A leucine in the last strand of the PEGA domain-containing protein marked the middle of the site, with small alanines on one side and a threonine, a valine and a glutamate on the other. The binder set against this strand was a nanobody, numbered here sequentially along its chain. All structures and outcomes described were computed, and none was tested by experiment.

Target: MPIYAIVEDDGTISRVHSTPDLYVEASPDVTDATHYYDRDSREIREKLPAEVSASVDGLTITLVGVPVGALVDIRGHRQQAESDTLTVEVDAPGQYDIRVHGVPRYLDAALTVEV

Starting nanobody: QVQLVESGGGLVQAGDSLRLSCAASGRTFSLGAMAWFRQAPGKEREFVAAINWNSDFTYYADSVRGRFTISKDNAKNTVNLRMNSLKSEDTAIYYCAALRRRPYYFLSRESSYDYWGQGTQVTVSS

Modelled complex:
Amino acid sequence: MPIYAIVEDDGTISRVHSTPDLYVEASPDVTDATHYYDRDSREIREKLPAEVSASVDGLTITLVGVPVGALVDIRGHRQQAESDTLTVEVDAPGQYDIRVHGVPRYLDAALTVEV
Amino acid sequence: QVQLVESGGGLVQAGDSLRLSCAASGRTFSLGAMAWFRQAPGKEREFVAAINWNSDFTYYADSVRGRFTISKDNAKNTVNLRMNSLKSEDTAIYYCAALRRRPYYFLSRESSYDYWGQGTQVTVSS
């Protein structure tokens, strides 16, 4: 018995039935955490890993390779990446746990940076 | 340099709870994080949960968030995975993994992890 993924405008897969959004037949393995709908190919595809790298100079963390539009969470603060590079100033040395998420075709990522 | 031994696997019924433990030995002071991965028959190994060794930061795969809890005891060099509300989809060999401290690392990527245990089987019957 086929199941259907409910696809939002941004390619996010949702199980909510109240929207007039696109319905796409999907295999049982598909979840909103692992897959997205690619409107160019008109197929559900596996999410890609984000190829983010980090560097530190003093109290400045620089993230490169951030998916444009991604939400970046650091110590309870959220920023949206407007380019593939995000620079964050912190106020003390220490470990900073960073989450990168919110772009449908990319897997969420969690990384830890030592300052 | 670091050896990891998992324990606590077994056969349980859907809805049951199970607790896995991982004992680390050797140069454990050099660790940055520890994690659990799992591999179901015919599938690739997938991330389950991770915890930083030098902080209390935890991260979970969406499929287990809210049901599984990772915890650690640095004094005993152990990491535990409490698994509640088990489903047949949770059936897998569960592997403990650890990574060395370095300037940055991804918690959810298999390639981040330097040391691996032999695995412990968890089977959830319906």
């Amino acid at each position: 018995m086929p199941i259907y993924a409910i696809v939002e405008d941004d390619g996010t897969i949702s199980r909510v039935h109240s929207t007039p959004d696109l319905y796409v037949e999907a295999s049982p393995d598909v979840t909103d955490a692992t897959h997205y709908y690619d409107r160019d190919s008109r197929e559900i595809r596996e999410k890609l890993p984000a190829e983010v790298s980090a560097s530190v100079d003093g109290l400045t963390i620089t993230l490169v390779g951030v998916p444009v539009g991604a939400l970046v969470d650091i110590r309870g603060h959220r920023q949206q990446a407007e380019s593939d590079t995000l620079t964050v100033e912190v106020d003390a040395p220490g470990q900073y746990d960073i989450r990168v998420h919110g772009v449908p075709r990319y897997l969420d990522a969690a990384l830890t940076v030592e300052v | 340099q670091v050896q990891l031994v998992e324990s606590g696997g077994g056969l349980v019924q859907a809805g049951d709870s199970l607790r896995l433990s991982c004992a680390a030995s050797g140069r454990t002071f050099s660790l940055g994080a520890m994690a659990w991965f799992r591999q179901a028959p015919g599938k690739e190994r997938e991330f389950v949960a991770a915890i930083n060794w030098n902080s209390d930061f935890t991260y979970y795969a969406d499929s287990v968030r809210g049901r599984f809890t990772i915890s650690k005891d640095n004094a005993k060099n152990t990491v535990n995975l409490r698994m509640n509300s088990l489903k047949s989809e949770d059936t897998a060999i569960y592997y403990c993994a650890a990574l060395r401290r370095r300037p940055y690392y991804f918690l959810s990527r298999e390639s981040s992890y330097d040391y691996w245990g032999q695995g412990t089987q968890v089977t959830v019957s319906s």

The nanobody's CDR3 loop ran alongside the strand, with the backbones of Pro103, Tyr105 and Leu107 hydrogen-bonded to those of target Glu114, Thr112 and Ala110. Between them, binder Tyr104 and Phe106 lay against target Val113 and the central Leu111, while CDR2 faced a polar patch around target Asp97 and Arg99. Each mutant was made from, and compared with, the best design so far, called the parent sequence.

With glutamine in place of Phe57 in CDR2 and methionine in place of Leu107 in CDR3, the first mutant ranked far worse. Phe57 had rested on target Asp97 and Arg99, and Leu107 had paired with the backbone of target Ala110. The mutant could not be placed reliably on the target, so its contacts were unknown.

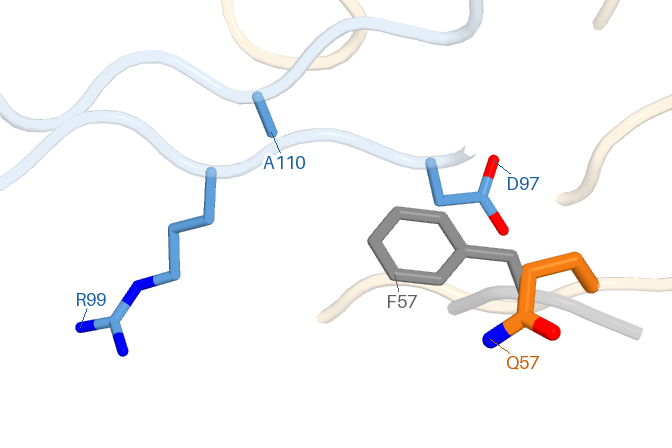
Glutamine in place of Phe57, with the old side chain gray, the new one orange, and target Asp97, Arg99 and Ala110 blue. Each close-up shows one of several predicted models, with close polar atoms joined by dashes; the text goes by what most predictions agree on, which may be fewer bonds.

Methionine in place of Arg109, in CDR3, was predicted to impair binding severely. The arginine had formed a hydrogen bond to the backbone of target Ala50. Methionine is also long but has no side-chain donor, which may explain why no credible complex emerged.

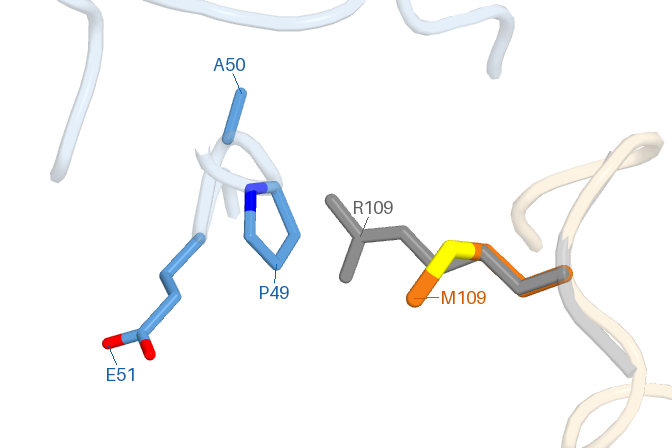
Methionine in place of Arg109, near target Pro49, Ala50 and Glu51.

A mutant with aspartate in place of Asn52 and tyrosine in place of Leu107 underperformed badly in silico. Asn52, in CDR2, had hydrogen-bonded to target Asp97 and Thr112. An aspartate might be repelled by the former, and a tyrosine might crowd the backbone pairing at target Ala110, but the modelled complex was too uncertain to show either.

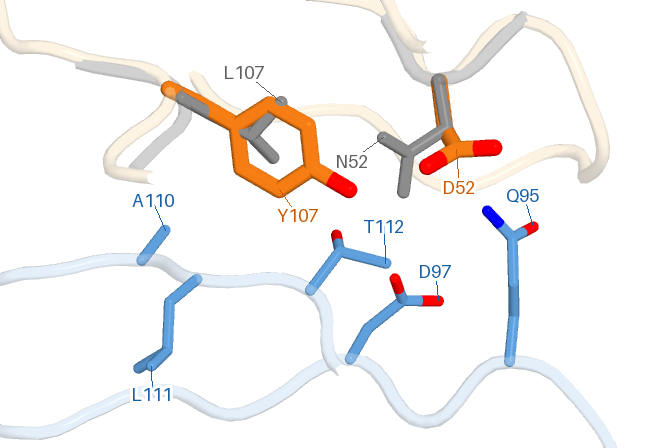
Aspartate in place of Asn52 and tyrosine in place of Leu107, overlaid on the earlier pose beside target Asp97, Ala110 and Thr112.

Tryptophan in place of Tyr59, together with tyrosine in place of Pro103, made the nanobody much less likely to bind, by the model. Tyr59 of CDR2 had lain against target Arg99 and Ala110, and Pro103 had paired with target Glu114. Both edits added bulk, though without a dependable structure neither could be singled out.

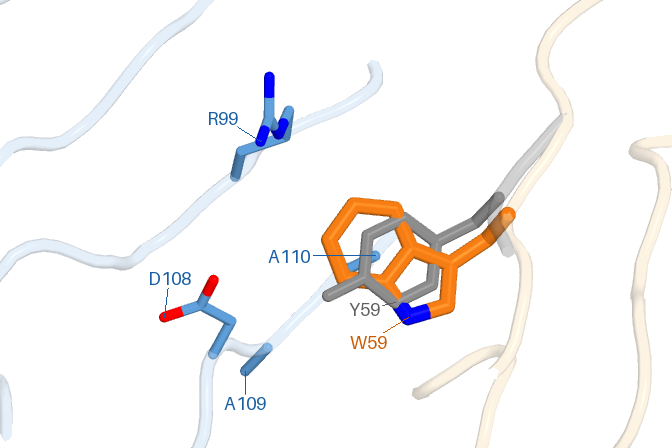
Tryptophan in place of Tyr59, with target Arg99, Asp108 and Ala110.

Leucine in place of Thr58 and tyrosine in place of Arg101 gave a mutant that ranked far worse. Thr58 in CDR2 had made a backbone hydrogen bond with target Arg99, and Arg101 in CDR3 had touched target Glu114. Removing a positive charge beside that glutamate may have mattered, but the mutant's position remained unresolved.

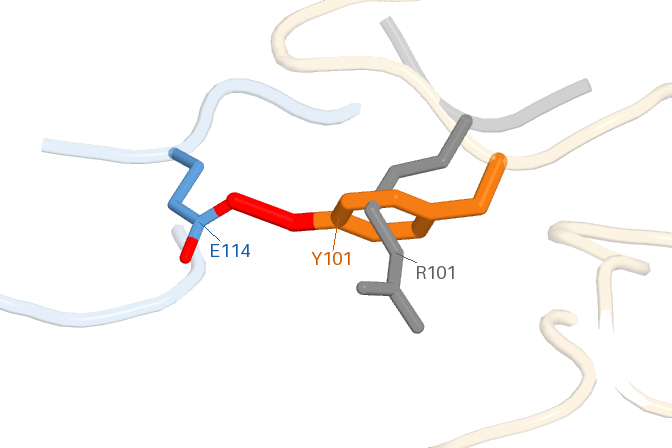
Tyrosine in place of Arg101, beside target Glu114.

The mutant carrying aspartate in place of Tyr104 and lysine in place of Arg109 was predicted to bind far worse. The tyrosine had covered target Ser53, Ala54 and Val113, a largely nonpolar surface where a carboxylate would probably be costly to bury. Lysine kept the arginine's charge but perhaps not its bond to target Ala50. No reliable arrangement was found.

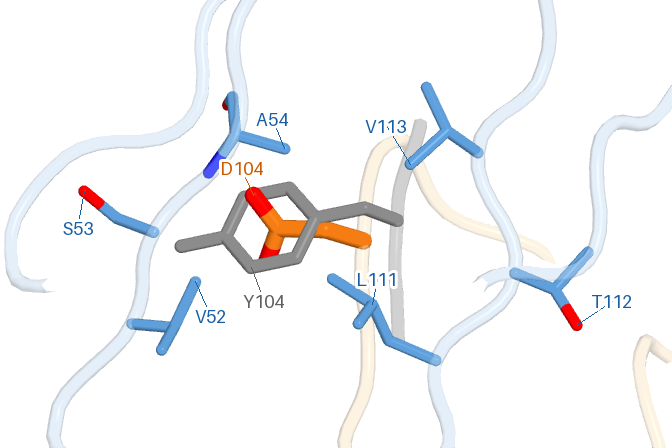
Aspartate in place of Tyr104, overlaid on the earlier pose near target Ser53, Ala54 and Val113.

With arginine in place of Pro103 and isoleucine in place of Tyr104, the nanobody outperformed the parent sequence in silico. Arg103 kept the backbone pairing with target Glu114, added a hydrogen bond to that residue's backbone, and lay along both it and target Val56. Ile104 retained contact with target Ala54 and Val113 while exchanging target Ser53 for Ser55 and Val56. Elsewhere, binder Ser55 gained a hydrogen bond to target Gln95, and binder Ser108 to the backbone of target Ala110. A branched aliphatic side chain plausibly suited this valine-lined surface, although the edits were not tested separately. Both were carried forward.

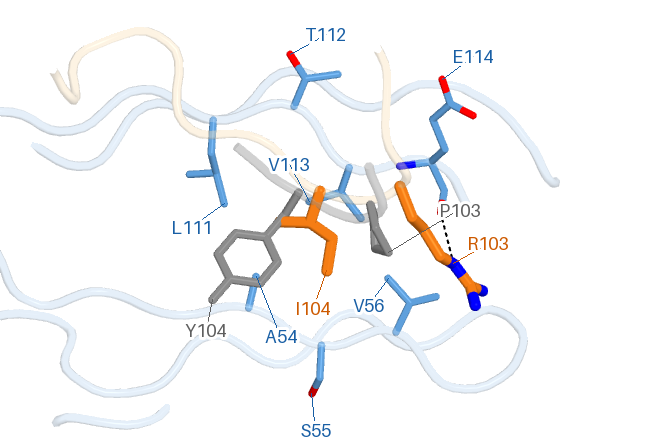
Arginine in place of Pro103 and isoleucine in place of Tyr104, with target Ala54, Val56, Val113 and Glu114.

Glycine in place of Ser55 in CDR2, combined with tyrosine in place of Phe106, ranked worse. The first edit removed the serine that had bonded to target Gln95, and the second added a hydroxyl to a ring seated on target Val52, Ser53 and Leu111. Either could have contributed, and the new contacts could not be assigned with confidence.

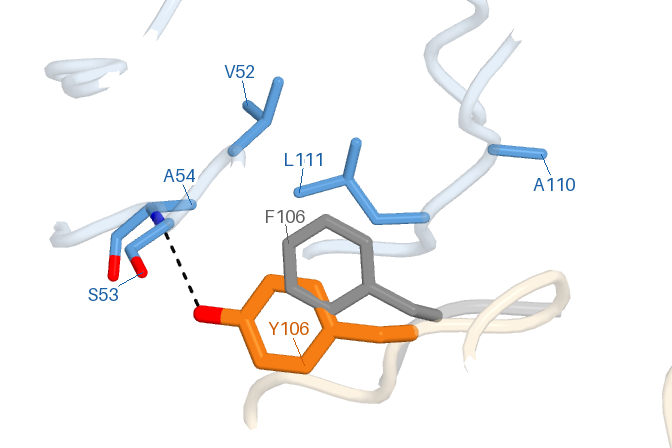
Tyrosine in place of Phe106, near target Val52, Ser53 and Leu111.

Alanine in place of Tyr59 was predicted to improve binding. The tyrosine had contacted target Arg99 and Ala110 and hydrogen-bonded to target Asp108, whereas alanine only grazed Ala110. However, binder Phe57 now reached target Ala110, and framework Arg65 formed a salt bridge with target Asp108. The large ring may have obstructed its neighbours more than its own contacts were worth. Ala59 joined the parent sequence.

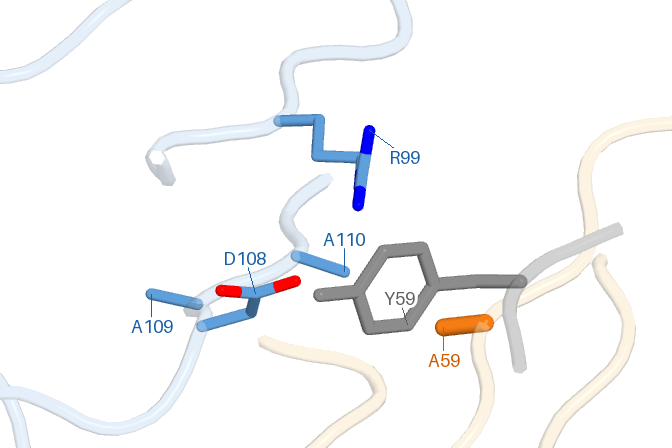
Alanine in place of Tyr59, with target Arg99, Asp108 and Ala110.

A mutant with valine in place of Ala59 and isoleucine in place of Ser108 was more likely to bind, by the model. Val59 settled against target Ala110. In CDR3, Ile108 gave up the serine's hydrogen bond and spread across target Asp108, Ala109 and Ala110. Covering these small alanines with nonpolar groups apparently outweighed losing the salt bridge from binder Arg65 and the contact of binder Ile104 with target Val56. Both edits were kept, their separate contributions unknown.

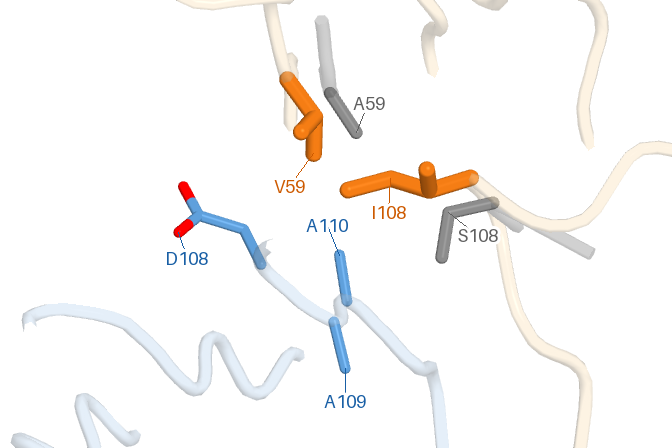
Valine in place of Ala59 and isoleucine in place of Ser108, beside target Asp108, Ala109 and Ala110.

Threonine in place of Asn54 and isoleucine in place of Phe106 produced a far worse ranking. Asn54 in CDR2 had only brushed target Gln95, while Phe106 had sat on target Val52, Ser53 and Leu111. Isoleucine might fit that surface less well than a flat ring, but no trustworthy complex was available to separate the edits.

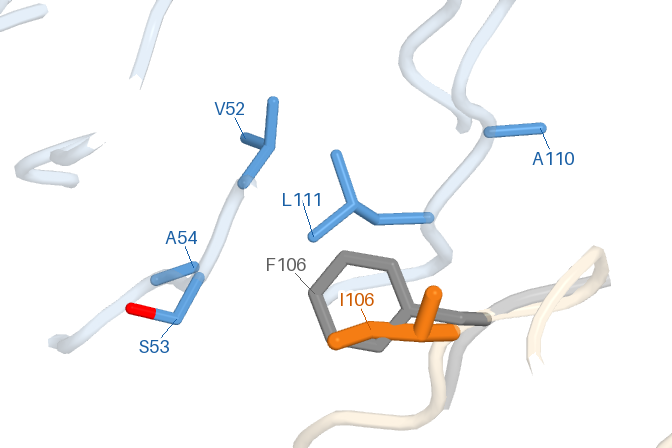
Isoleucine in place of Phe106, with target Val52, Ser53 and Leu111.

With valine in place of Phe57 and isoleucine in place of Tyr105, the nanobody underperformed by a wide margin in silico. Val57 still touched target Asp97 but no longer Ala110, and Ile105 kept the backbone bond to target Thr112 without the tyrosine's packing. The nanobody shifted, and its Asn52 and Ser55 lost their hydrogen bonds to target Asp97. One or both rings may have braced CDR2 in position.

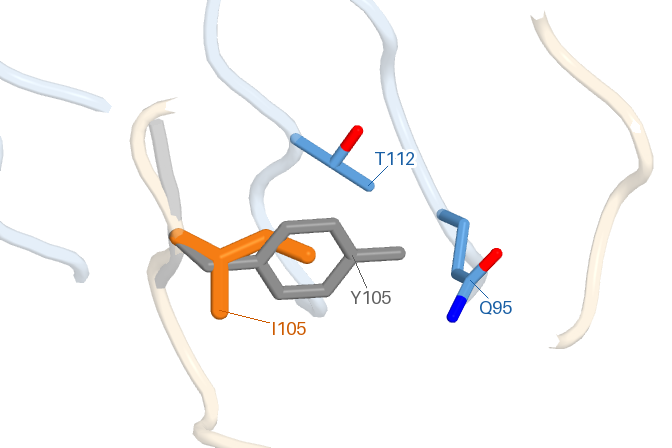
Isoleucine in place of Tyr105, near target Gln95 and Thr112.

Glycine in place of Ser55, on its own, was predicted to impair binding greatly. In this parent sequence the serine bonded to both target Gln95 and Asp97, whereas glycine made no lasting contact. Binder Asn52 also lost its bonds to target Asp97 and Thr112, and binder Asp56 came near the like charge of Asp97. The serine thus seemed to hold a wider polar network together.

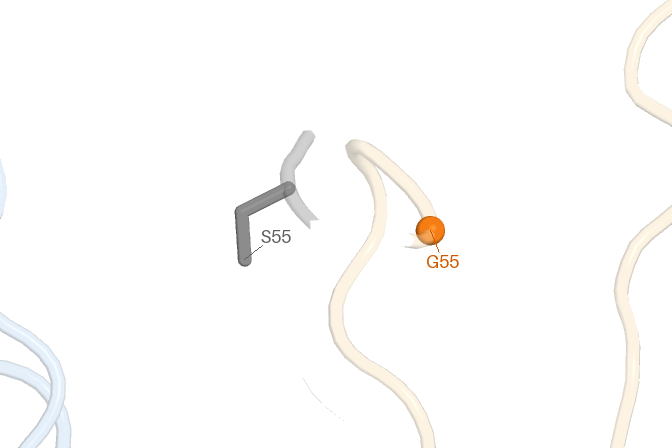
Glycine in place of Ser55, with the earlier binder overlaid on the new pose and no target residue near enough to draw.

Histidine in place of Ile104, paired with leucine in place of Tyr105, ranked far worse. His104 kept target Val113 but lost target Ala54 and Ser55, suggesting a poorer fit for the polar ring. Leu105 preserved the tyrosine's contacts with target Thr112, yet CDR2 again lost its bonds to target Asp97, as in the other mutant lacking Tyr105.

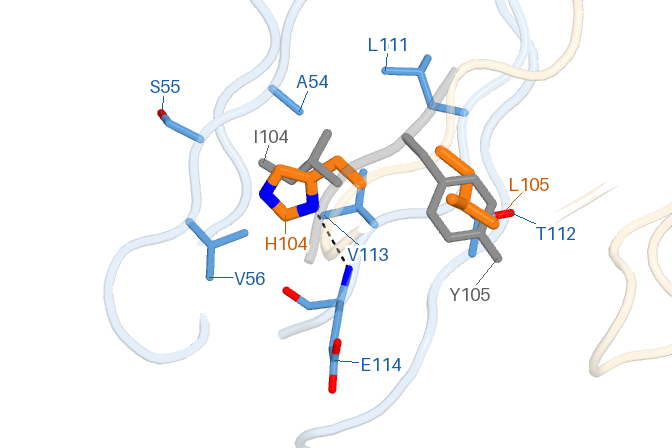
Histidine in place of Ile104 and leucine in place of Tyr105, with target Ala54, Ser55, Thr112 and Val113.

Serine in place of Ile104 and histidine in place of Arg109 left the nanobody much less likely to bind, by the model. Ser104 touched only target Val113. Arg109 had by now been bonding to the backbone of target Val52, and histidine found no stable partner. Both replacements were probably too short to reach as far as the originals.

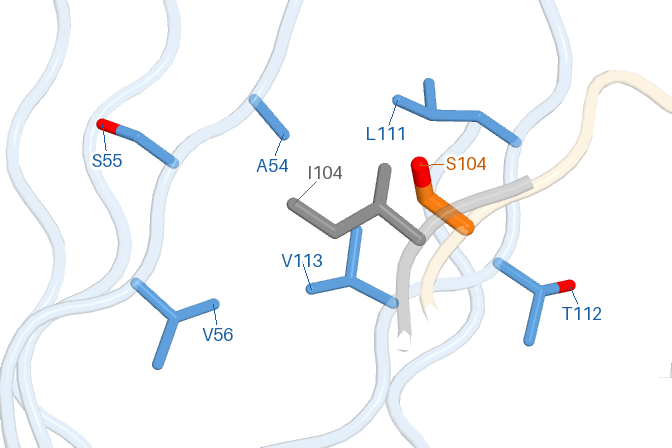
Serine in place of Ile104, near target Ala54, Ser55 and Val113.

The mutant with tryptophan in place of Phe106 was predicted to bind worse. The larger ring met the same target residues, Val52, Ser53 and Leu111, and binder Asn52 even gained a hydrogen bond to target Gln95. The contacts did not explain the decline.

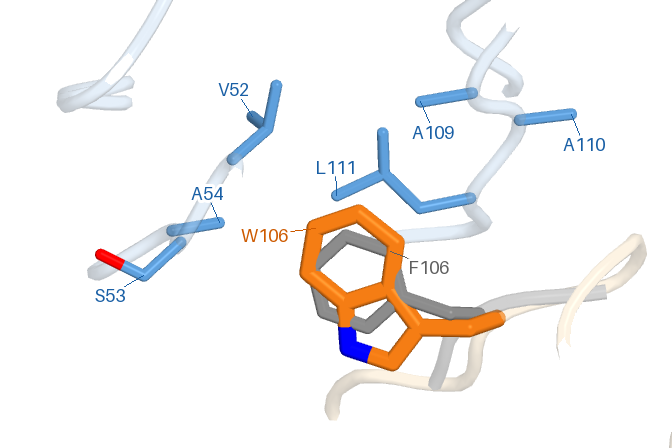
Tryptophan in place of Phe106, beside target Val52, Ser53 and Leu111.

Combining glycine in place of Ser55 with leucine in place of Phe106 gave a mutant that ranked far worse. Its placement was uncertain. Removing the serine that bonded to target Gln95 and Asp97 had already been very costly alone, so little could be inferred about leucine against target Leu111.

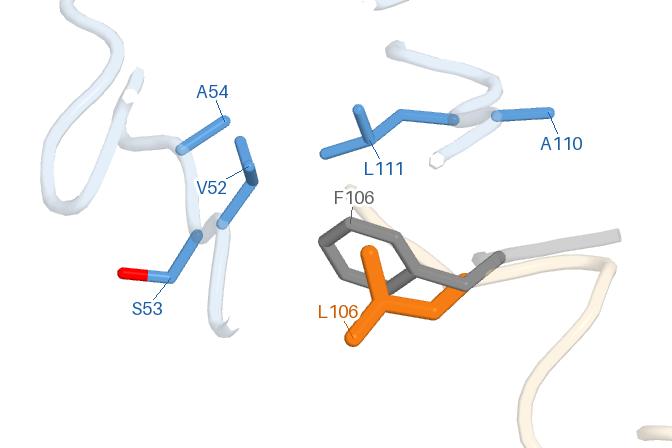
Leucine in place of Phe106, with target Val52, Ser53 and Leu111.

Aspartate in place of Phe106 underperformed in silico. The short, charged side chain left target Val52 and Ser53 and only skimmed Ala110 and Leu111, while binder Arg109 lost its bond to target Val52. A restored salt bridge between binder Arg65 and target Asp108 may have softened the loss of nonpolar contact.

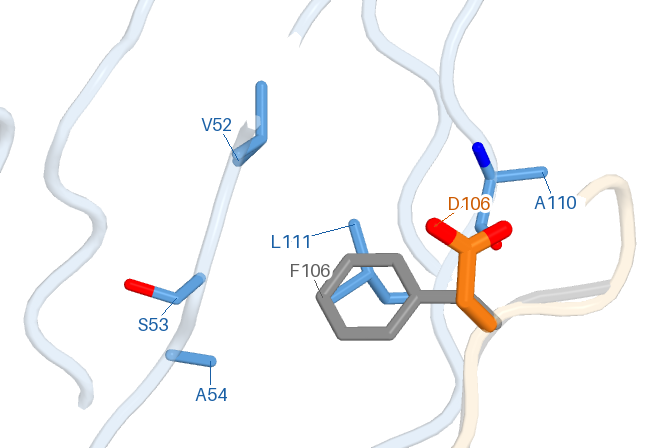
Aspartate in place of Phe106, near target Val52, Ala110 and Leu111.

The best design overall carried valine in place of Tyr59, arginine in place of Pro103, isoleucine in place of Tyr104 and isoleucine in place of Ser108. It ranked far better than the starting nanobody, and its interface was predicted with moderate confidence.

Final nanobody: QVQLVESGGGLVQAGDSLRLSCAASGRTFSLGAMAWFRQAPGKEREFVAAINWNSDFTVYADSVRGRFTISKDNAKNTVNLRMNSLKSEDTAIYYCAALRRRRIYFLIRESSYDYWGQGTQVTVSS

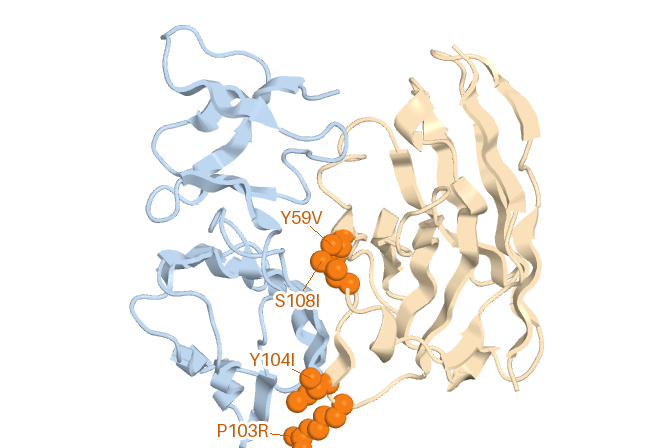
The whole final complex, with the target pale blue, the nanobody pale orange, and side chains that differ from the start as orange spheres.

Against this target, the predictions favored a CDR3 whose backbone paired with the last strand through binder positions 103, 105 and 107, while its side chains covered the nonpolar surface alongside. The preferred set was isoleucine at 104 against target Ala54 and Val113, phenylalanine at 106 against target Val52 and Leu111, and isoleucine at 108 over target Ala109 and Ala110. Arginines at binder positions 103 and 109 bonded to the target backbone at either end. In CDR2, the predictions favored neutral hydrogen-bonding residues, Asn52 and Ser55, facing target Asp97, and a small nonpolar side chain at 59.

The clearest things to avoid, each isolated by a single edit, were glycine at binder position 55, the bulky tyrosine at 59, tryptophan or aspartate at 106, and methionine at 109. Polar residues at 104 and loss of the rings at 57 and 105 were also disfavored in the predictions, though only in company with other edits.